Mutating a nanobody against a plant HMA domain

The target was a heavy-metal-associated (HMA) domain-containing protein from the rosids, and the sequence used may be only one domain of it.

Target sequence: MKQKIVIKVQMNCQKCRTKALKVVASANGVNFLGLEGDDKDKVVVIGDGMDAVKLINCLRKKVGHSDIISLGEVEAK

Starting nanobody (VHH): QVQLQESGGGLVQAGGSLRLSCAASGSTDNINNMGWYRQAPGKEREFVAAINIKGSTVYADSVKGRFTISRDNAKNTVYLQMNSLKPEDTAVYYCAVLRLGDDAEQYWGQGTQVTVSS

Here is the predicted structure of the unmutated complex.
Amino acid sequence: MKQKIVIKVQMNCQKCRTKALKVVASANGVNFLGLEGDDKDKVVVIGDGMDAVKLINCLRKKVGHSDIISLGEVEAK
Amino acid sequence: QVQLQESGGGLVQAGGSLRLSCAASGSTDNINNMGWYRQAPGKEREFVAAINIKGSTVYADSVKGRFTISRDNAKNTVYLQMNSLKPEDTAVYYCAVLRLGDDAEQYWGQGTQVTVSS
Repeated sequence: MKQKIVIKVQMNCQKCRTKALKVVASANGVNFLGLEGDDKDKVVVIGDGMDAVKLINCLRKKVGHSDIISLGEVEAK
Repeated sequence: QVQLQESGGGLVQAGGSLRLSCAASGSTDNINNMGWYRQAPGKEREFVAAINIKGSTVYADSVKGRFTISRDNAKNTVYLQMNSLKPEDTAVYYCAVLRLGDDAEQYWGQGTQVTVSS
């Protein structure tokens, strides 16, 4: 079972988006990440054994205002 | 910069199959996951499938068991084999590639139309 987390992040610039993606990519358990939404403000994260609370706190500290807007499980091979 | 070229879309009857391809070119160092999204008329773009550089895959529930994603790292190309197609699969399919270099960026293709008739 893999977790899927969708996080809305306040990131208005390319540097901010880069920082957000790199924070997420460095987190334990992340297998996949991407951006969604027309404003490129939703980070989609899929992985195993991720700590969603630790991840959102790191984004808030290093990038900007962040909210988890979806948290669920997905089946992957 | 990364340029993405999708191909393989078209018109097919329900129950049929199509194979989509997306080739990445340009600055293809540090490519991470590759995947597919789709957008039907009047709907938001939705996730379909993704594959990471180690070959691990993830699928949306709506396509699981019918679609298979694969990649060829030597060609920087991702494929989507779509079987048992349904009219609900009708959409523009977009290739998406994440590059994690000095600047991280997600790149999108122009899209390829898939139309499934009943």

The site spanned a target helix carrying Thr18, Leu21 and Lys22, the neighbouring strand around Phe32, Leu33 and Leu35, and the C-terminal tail. Numbering is sequential along each chain and follows no antibody scheme. Every structure and outcome below was computed, and none was measured. Each mutant was built on and compared with the template, meaning the best design up to that point.

Mutant 1. The binder's CDR3 received three mutations: leucine 100 to phenylalanine, aspartate 102 to glutamate and aspartate 103 to glutamate. Leu100 had grazed target Ala25, the Asp102 backbone had hydrogen-bonded to target Lys22, and Asp103 had brushed target Thr18 and Lys22. The variant looked like a worse binder in the prediction and was dropped. It could not be placed reliably on the target. Larger side chains may have crowded the helix, but no single mutation could be blamed.

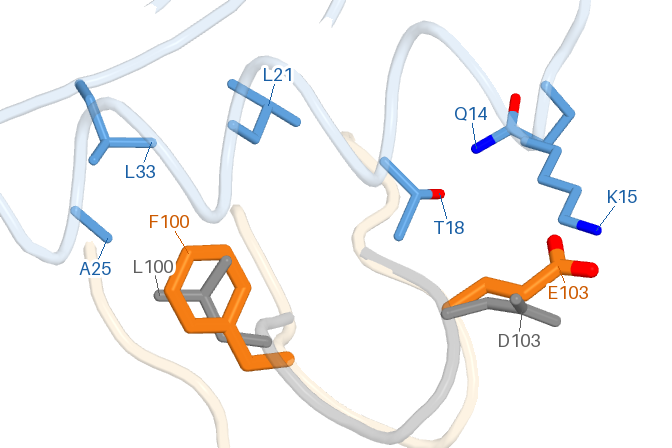
Leucine 100 to phenylalanine and aspartate 103 to glutamate, with old side chains in gray, new ones in orange and target residues, including Thr18, Leu21 and Ala25, in blue. The close-ups each come from a single predicted structure, whose polar contacts are dashed; the text counts only contacts that most of the models share.

Mutant 2. Leucine 98 to isoleucine altered a CDR3 residue that rested against target Leu33. Binding was predicted to be stronger, and this mutant became the template. Ile98 kept the Leu33 contact. Binder Glu105 gained a salt bridge to target Arg17, while binder Tyr37 and Gln106 lost their packing against target Glu36 and Gly34, respectively. Isoleucine branches nearer the backbone, which may have steadied the base of the loop while preserving a hydrophobic contact.

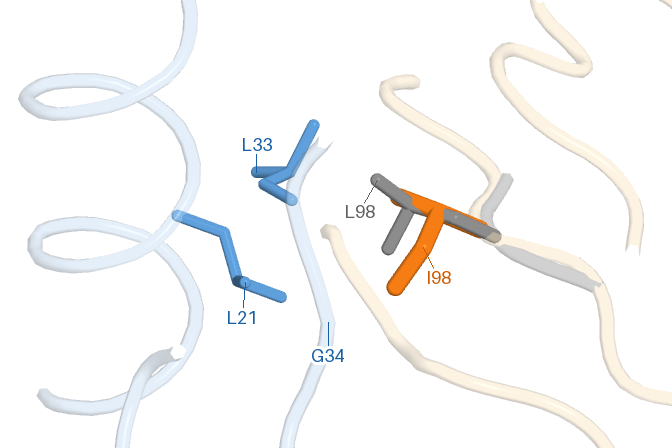
Leucine 98 to isoleucine, with target Leu21, Leu33 and Gly34.

Mutant 3. In CDR2, threonine 57 to tryptophan replaced a residue that only skimmed target Phe32, Ala76 and Lys77. The mutation likely favored complex formation, according to the model, and was carried forward. Trp57 lay against Ala76 and Lys77, and its backbone hydrogen-bonded to that of Lys77. Binder Ser56 also bonded to the Lys77 backbone, and binder Tyr37 to target Glu36, although CDR3 lost some contacts with the helix. The broad indole ring probably gave the target's tail a surface to settle on.

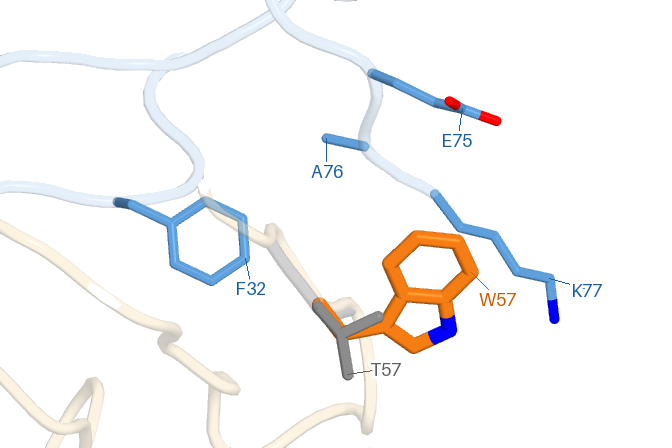
Threonine 57 to tryptophan, with target Phe32, Glu75, Ala76 and Lys77.

Mutant 4. Alanine 50 to glycine removed a CDR2 methyl group that sat against target Phe32. The model indicated a much weaker interface, so Ala50 stayed. Gly50 hardly reached the ring, and new contacts elsewhere, including a salt bridge from binder Glu44 to target Lys42, did not compensate. Losing the methyl probably left a gap beside Phe32 and made the binder strand more flexible.

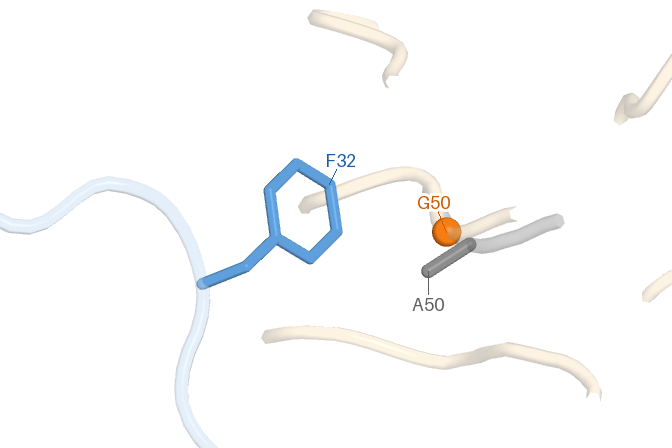
Alanine 50 to glycine, with target Phe32.

Mutant 5. This mutant combined asparagine 33 to serine in CDR1, alanine 50 to proline and isoleucine 98 to valine. Binder Asn33 and Ala50 had touched target Phe32, Asn33 had bonded to the target Leu33 backbone, and Ile98 had met Leu33. With these mutations present, the binder's hold was expected to loosen greatly, and the template stood. All three replacements kept those contacts, but binder Ser56 lost its bond to target Lys77 and Trp57 left target Ala76. Proline may have distorted the strand leading into CDR2, though its effect was not isolated.

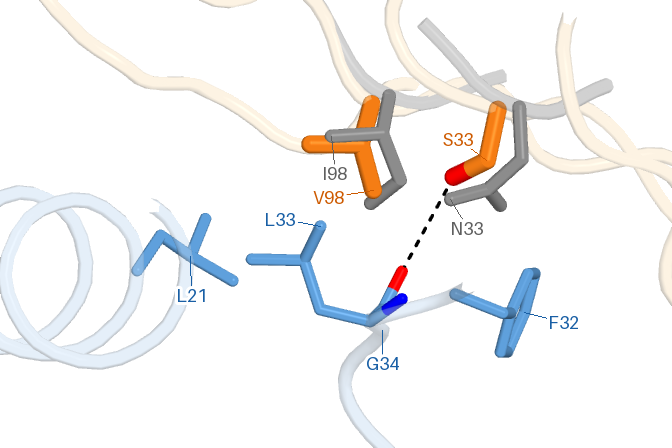
Asparagine 33 to serine and isoleucine 98 to valine, with target Leu21, Phe32, Leu33 and Gly34.

Mutant 6. Tyrosine 59 to histidine changed a CDR2 residue in marginal contact with target Glu75. Predicted affinity was diminished, and Tyr59 was retained. His59 made no lasting contact with the target, and binder Trp57 lost its contact with target Ala76. The tyrosine may have helped indirectly, by holding this part of CDR2 in position.

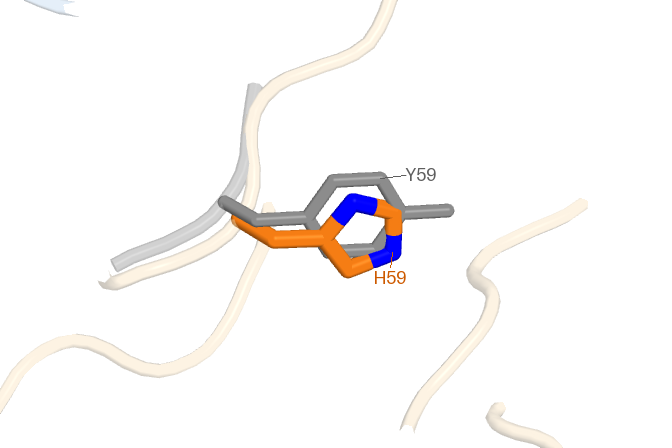
Tyrosine 59 to histidine, with no target residue near enough to draw.

Mutant 7. The mutations were asparagine 52 to glutamate in CDR2, with aspartate 102 to glutamate and alanine 104 to glycine in CDR3. Asn52 had touched target Phe32 and bonded to the target Asn31 backbone. Asp102 had formed a salt bridge with target Lys22, and Ala104 had met target Leu21 and bonded through its backbone to target Thr18. The modelled variant looked like a far worse binder and was set aside. No dependable complex emerged. Strand and helix contacts had been altered together, so the cause remained open.

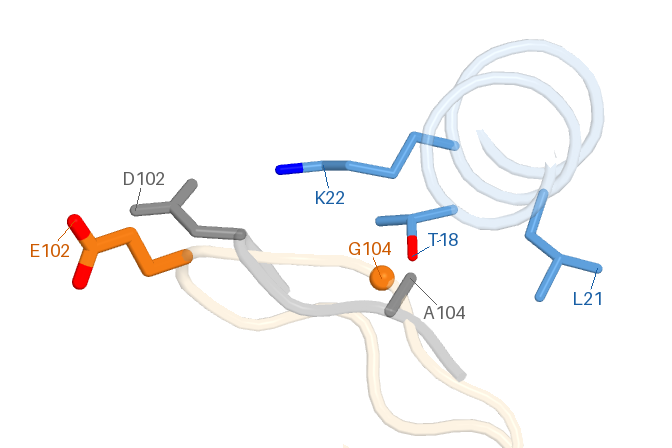
Alanine 104 to glycine and aspartate 102 to glutamate, with target Thr18, Leu21 and Lys22.

Mutant 8. Glutamine 106 to methionine replaced a CDR3 residue that lay against target Leu35 and hydrogen-bonded to its backbone. Binding was computed to be much weaker, and the template was unchanged. Met106 touched target Gly34 and Leu35 but lacked the hydrogen bond. An exposed strand backbone needs polar partners, and nonpolar contact was apparently a poor substitute for the amide.

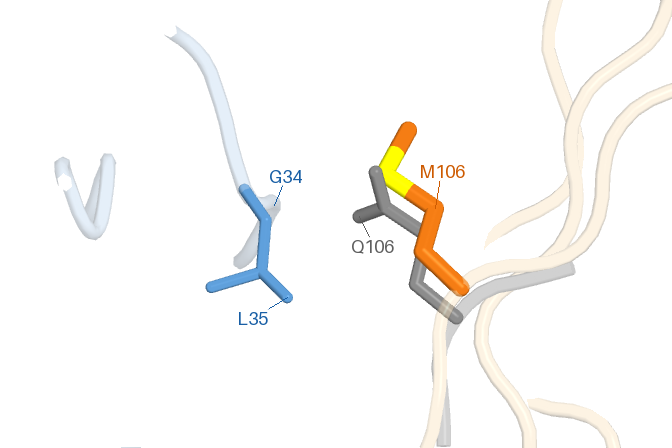
Glutamine 106 to methionine, with target Gly34 and Leu35.

Mutant 9. Asparagine 52 to glutamine was combined with serine 56 to methionine and aspartate 102 to leucine. Binder Asn52 and Ser56 had both touched target Phe32 and had bonded to the backbones of target Asn31 and Lys77, respectively, while Asp102 had paired with target Lys22. In the model, the set likely disfavored complex formation by a wide margin, and it was discarded. The binding orientation was left uncertain. Replacing short polar side chains with bulkier ones plausibly cost both fit and polar contacts, in unknown shares.

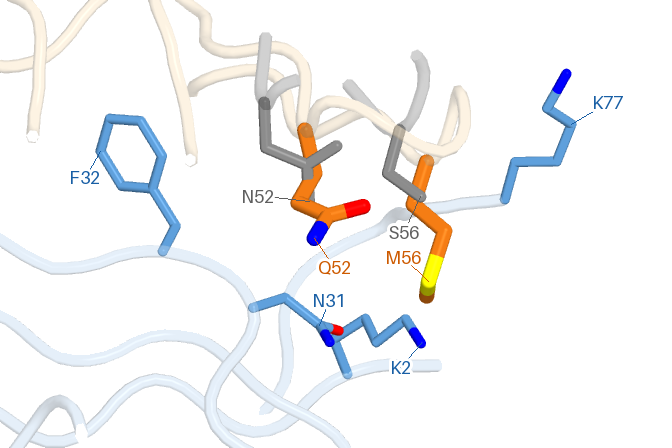
Serine 56 to methionine and asparagine 52 to glutamine, with target Asn31, Phe32 and Lys77.

Mutant 10. Isoleucine 98 to tyrosine put an aromatic ring at the binder position facing target Leu33. The model pointed to a greatly weakened interface, and Ile98 stayed. It gave no trustworthy placement for the nanobody. A space that had accommodated leucine and isoleucine was probably too tight for a rigid ring with a polar tip.

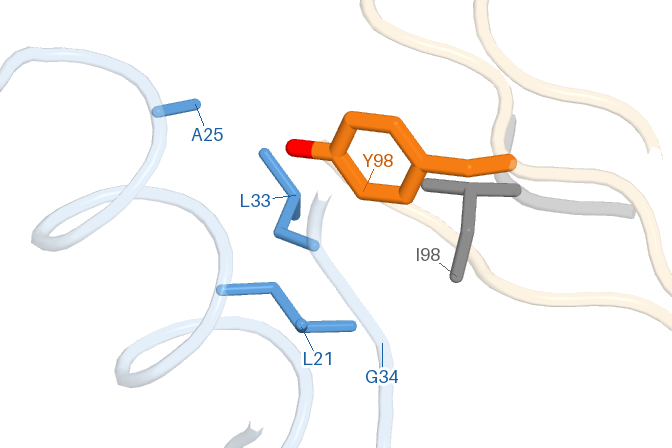
Isoleucine 98 to tyrosine, with target Leu21, Ala25, Leu33 and Gly34.

Mutant 11. Glycine 101 to lysine added a long, charged side chain where CDR3 lightly touched target Lys22. With lysine there, the binder's grip was predicted to loosen sharply, so glycine was kept. Lys101 found no stable target partner, and binder Tyr37 lost its bond to target Glu36. Repulsion from Lys22 was one possible cause, and the loss of glycine's backbone freedom was another.

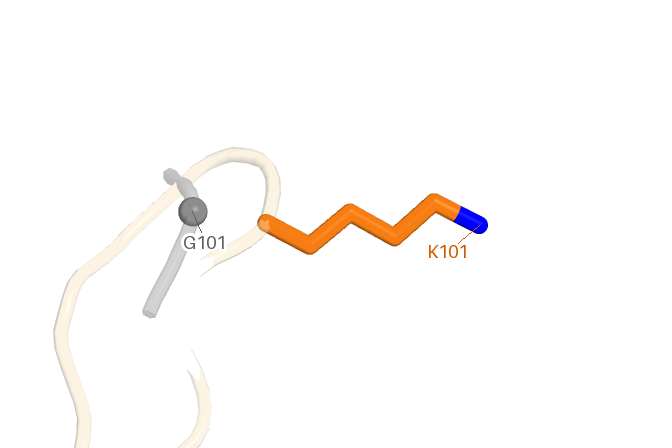
Glycine 101 to lysine, with no target residue within drawing range.

Mutant 12. Glycine 101 to alanine added just a methyl group at the same binder position beside target Lys22. Computed affinity fell far below that of the template, which remained in place. Ala101 made no persistent contact, and binder Tyr37 and Asn52 lost their bonds to target Glu36 and Asn31, respectively. Since alanine is neutral, charge could not explain both results at position 101. More likely, the loop needed a backbone shape that glycine adopts most easily.

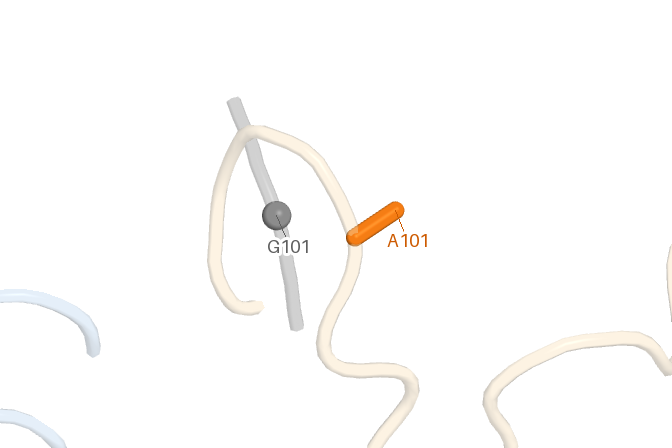
Glycine 101 to alanine, shown without target residues because none lay close enough.

Mutant 13. Each CDR took a mutation: asparagine 33 to glutamine, serine 56 to glycine and leucine 100 to valine. Binder Asn33 and Ser56 had touched target Phe32 and bonded to the backbones of target Leu33 and Lys77, respectively, and Leu100 had rested on target Ala25. The variant looked like a better binder in the model and became the template. Gln33 and Val100 preserved their predecessors' contacts, while Gly56 only grazed Phe32 and Lys77. The binder Gly101 backbone regained a bond to target Lys22, and the bond from binder Tyr37 to target Glu36 disappeared, suggesting that it was dispensable. The loops may have seated better, but no one mutation could be credited.

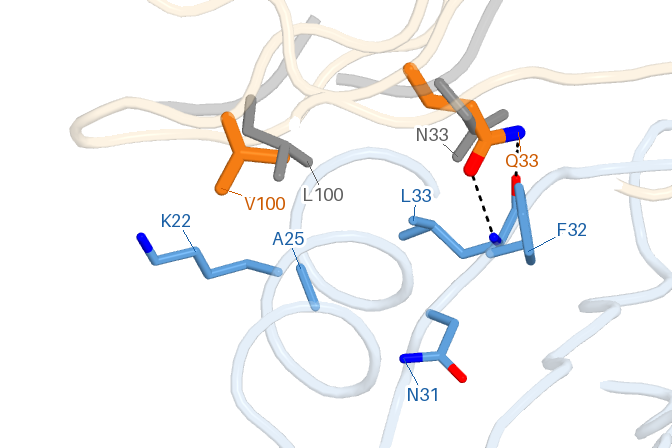
Asparagine 33 to glutamine and leucine 100 to valine, with target Lys22, Ala25, Phe32 and Leu33.

Mutant 14. Asparagine 52 to aspartate changed the binder amide that touched target Phe32 and bonded to the target Asn31 backbone. Predicted binding was far weaker, and the mutation was not kept. Asp52 still met Phe32 but lost the hydrogen bond, and binder Gly101 lost its bond to target Lys22. New framework contacts with target Glu36, Gly37 and Asp38 did not make up for this. Aspartate has nearly the shape of asparagine but lacks its NH2 group, so position 52 probably needed a hydrogen-bond donor.

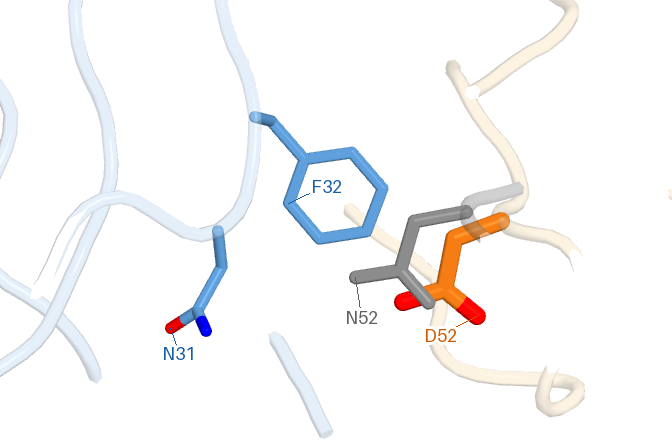
Asparagine 52 to aspartate, with target Asn31 and Phe32.

Mutant 15. Asparagine 52 to isoleucine made the same binder position, next to target Asn31 and Phe32, hydrophobic. The calculation suggested that this strongly disfavored complex formation, and Asn52 stayed. The complex could not be modelled with confidence. Isoleucine's side chain cannot donate a hydrogen bond either. The position seemed to want a short amide, which also fitted the combined mutants carrying glutamate or the longer glutamine.

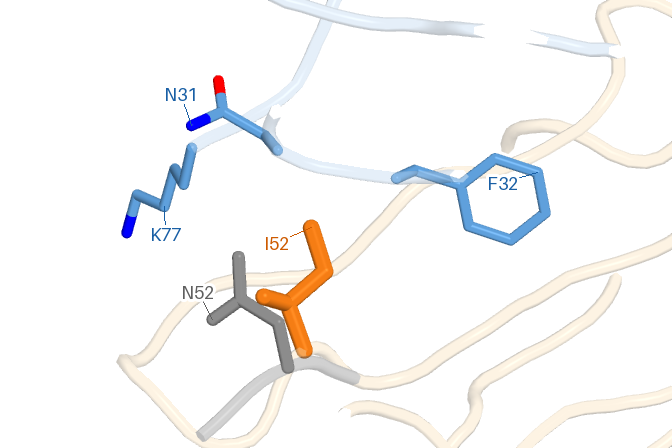
Asparagine 52 to isoleucine, with target Asn31, Phe32 and Lys77.

Mutant 16. Two reversions, glutamine 33 to asparagine and glycine 56 to serine, accompanied glutamine 106 to methionine. Binder Gln33 had engaged target Phe32 and Leu33, Gly56 had skimmed target Phe32 and Lys77, and Gln106 had bonded to the target Leu35 backbone. The modelled interface was much weaker, and the template stood. Asn33 kept its contacts and Ser56 bonded to Lys77 again, but Met106 only leaned on Leu35, and binder Val58 lost target Val74. The missing Leu35 bond was a likely contributor, as in mutant 8, although the reversions may also have mattered.

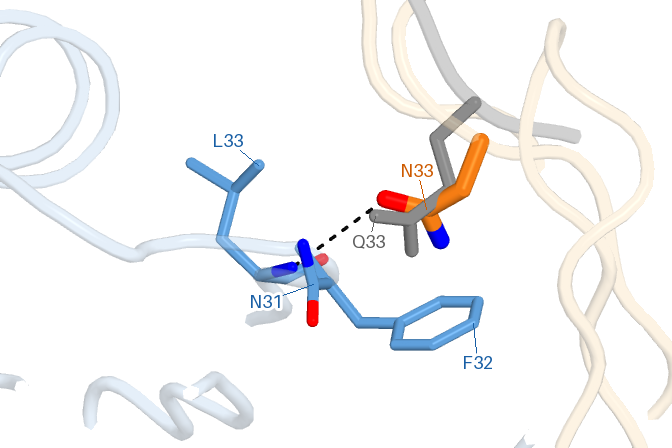
Glutamine 33 to asparagine, with target Asn31, Phe32 and Leu33.

Mutant 17. This mutant carried glutamine 33 to phenylalanine, tryptophan 57 to aspartate and alanine 104 to valine. Binder Gln33 had engaged target Phe32 and the Leu33 backbone, Trp57 had covered target Ala76 and Lys77, and Ala104 had nestled against target Leu21 and Lys22. Given these changes, the hold was expected to slacken greatly, and none was adopted. No reliable arrangement of the two proteins was found. The loss of an amide, the loss of the indole or added bulk at the helix could each have contributed.

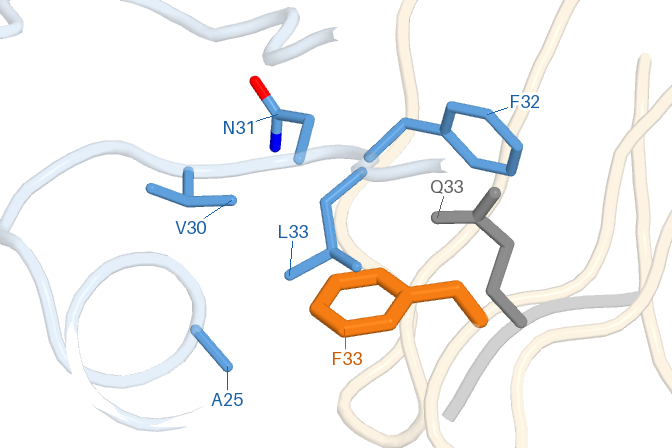
Glutamine 33 to phenylalanine, with target Asn31, Phe32 and Leu33.

Mutant 18. Tryptophan 57 to valine was joined by aspartate 102 to glutamate and glutamate 105 to leucine. Binder Trp57 had covered target Ala76 and Lys77, whereas Asp102 had only brushed target Lys22, and Glu105 target Gln14, Thr18 and Leu21. Affinity was predicted to decline, and the template was kept. Val57 retained the packing and backbone bond with Lys77 but lost Ala76. Glu102 remained peripheral, and Leu105 settled against Thr18. Reduced coverage of the tail would fit mutant 3, though it was not isolated here.

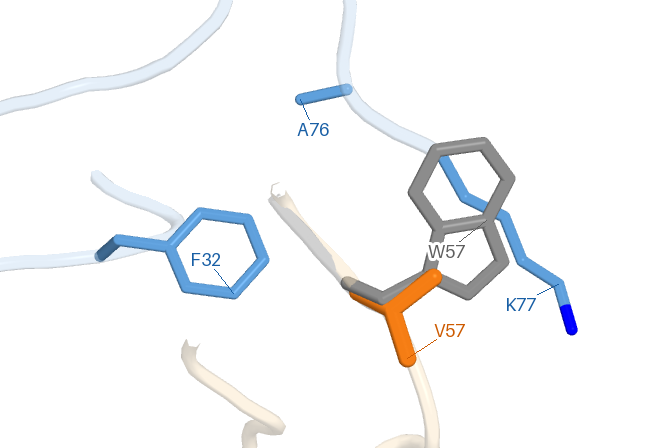
Tryptophan 57 to valine, with target Phe32, Ala76 and Lys77.

The best design was mutant 13, which differed from the start by Gln33, Gly56, Trp57, Ile98 and Val100. It was predicted to bind far better than the starting nanobody, through a confidently modelled interface.

Final sequence: QVQLQESGGGLVQAGGSLRLSCAASGSTDNINQMGWYRQAPGKEREFVAAINIKGGWVYADSVKGRFTISRDNAKNTVYLQMNSLKPEDTAVYYCAVIRVGDDAEQYWGQGTQVTVSS

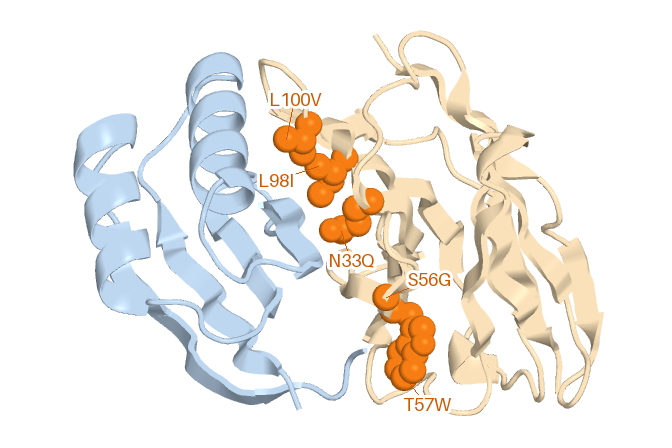
The whole final complex, with the target in pale blue, the binder in pale orange and side chains that differ from the start as orange spheres.

Overall, the predictions favored a binder that surrounded target Phe32 and supplied polar partners to the backbone of its strand. Binder Gln33, Ala50, Asn52 and Val58 enclosed the ring, while the amides of Asn52, Gln33 and Gln106 bonded to target Asn31, Leu33 and Leu35, respectively. At the target's tail, the predictions favored a broad aromatic side chain at binder position 57, supported by Tyr59, with binder Lys64 pairing with target Glu75. Compact aliphatic residues suited the rest: binder Ile98 against target Leu33, and Val100 and Ala104 against the helix, with glycine at 101.

The single mutations that the predictions argued against were loss of the amide at 52 or 106, loss of the methyl at 50, tyrosine at 98, histidine at 59, and even a small side chain at 101. Extra contacts elsewhere did not make up for such changes in the models.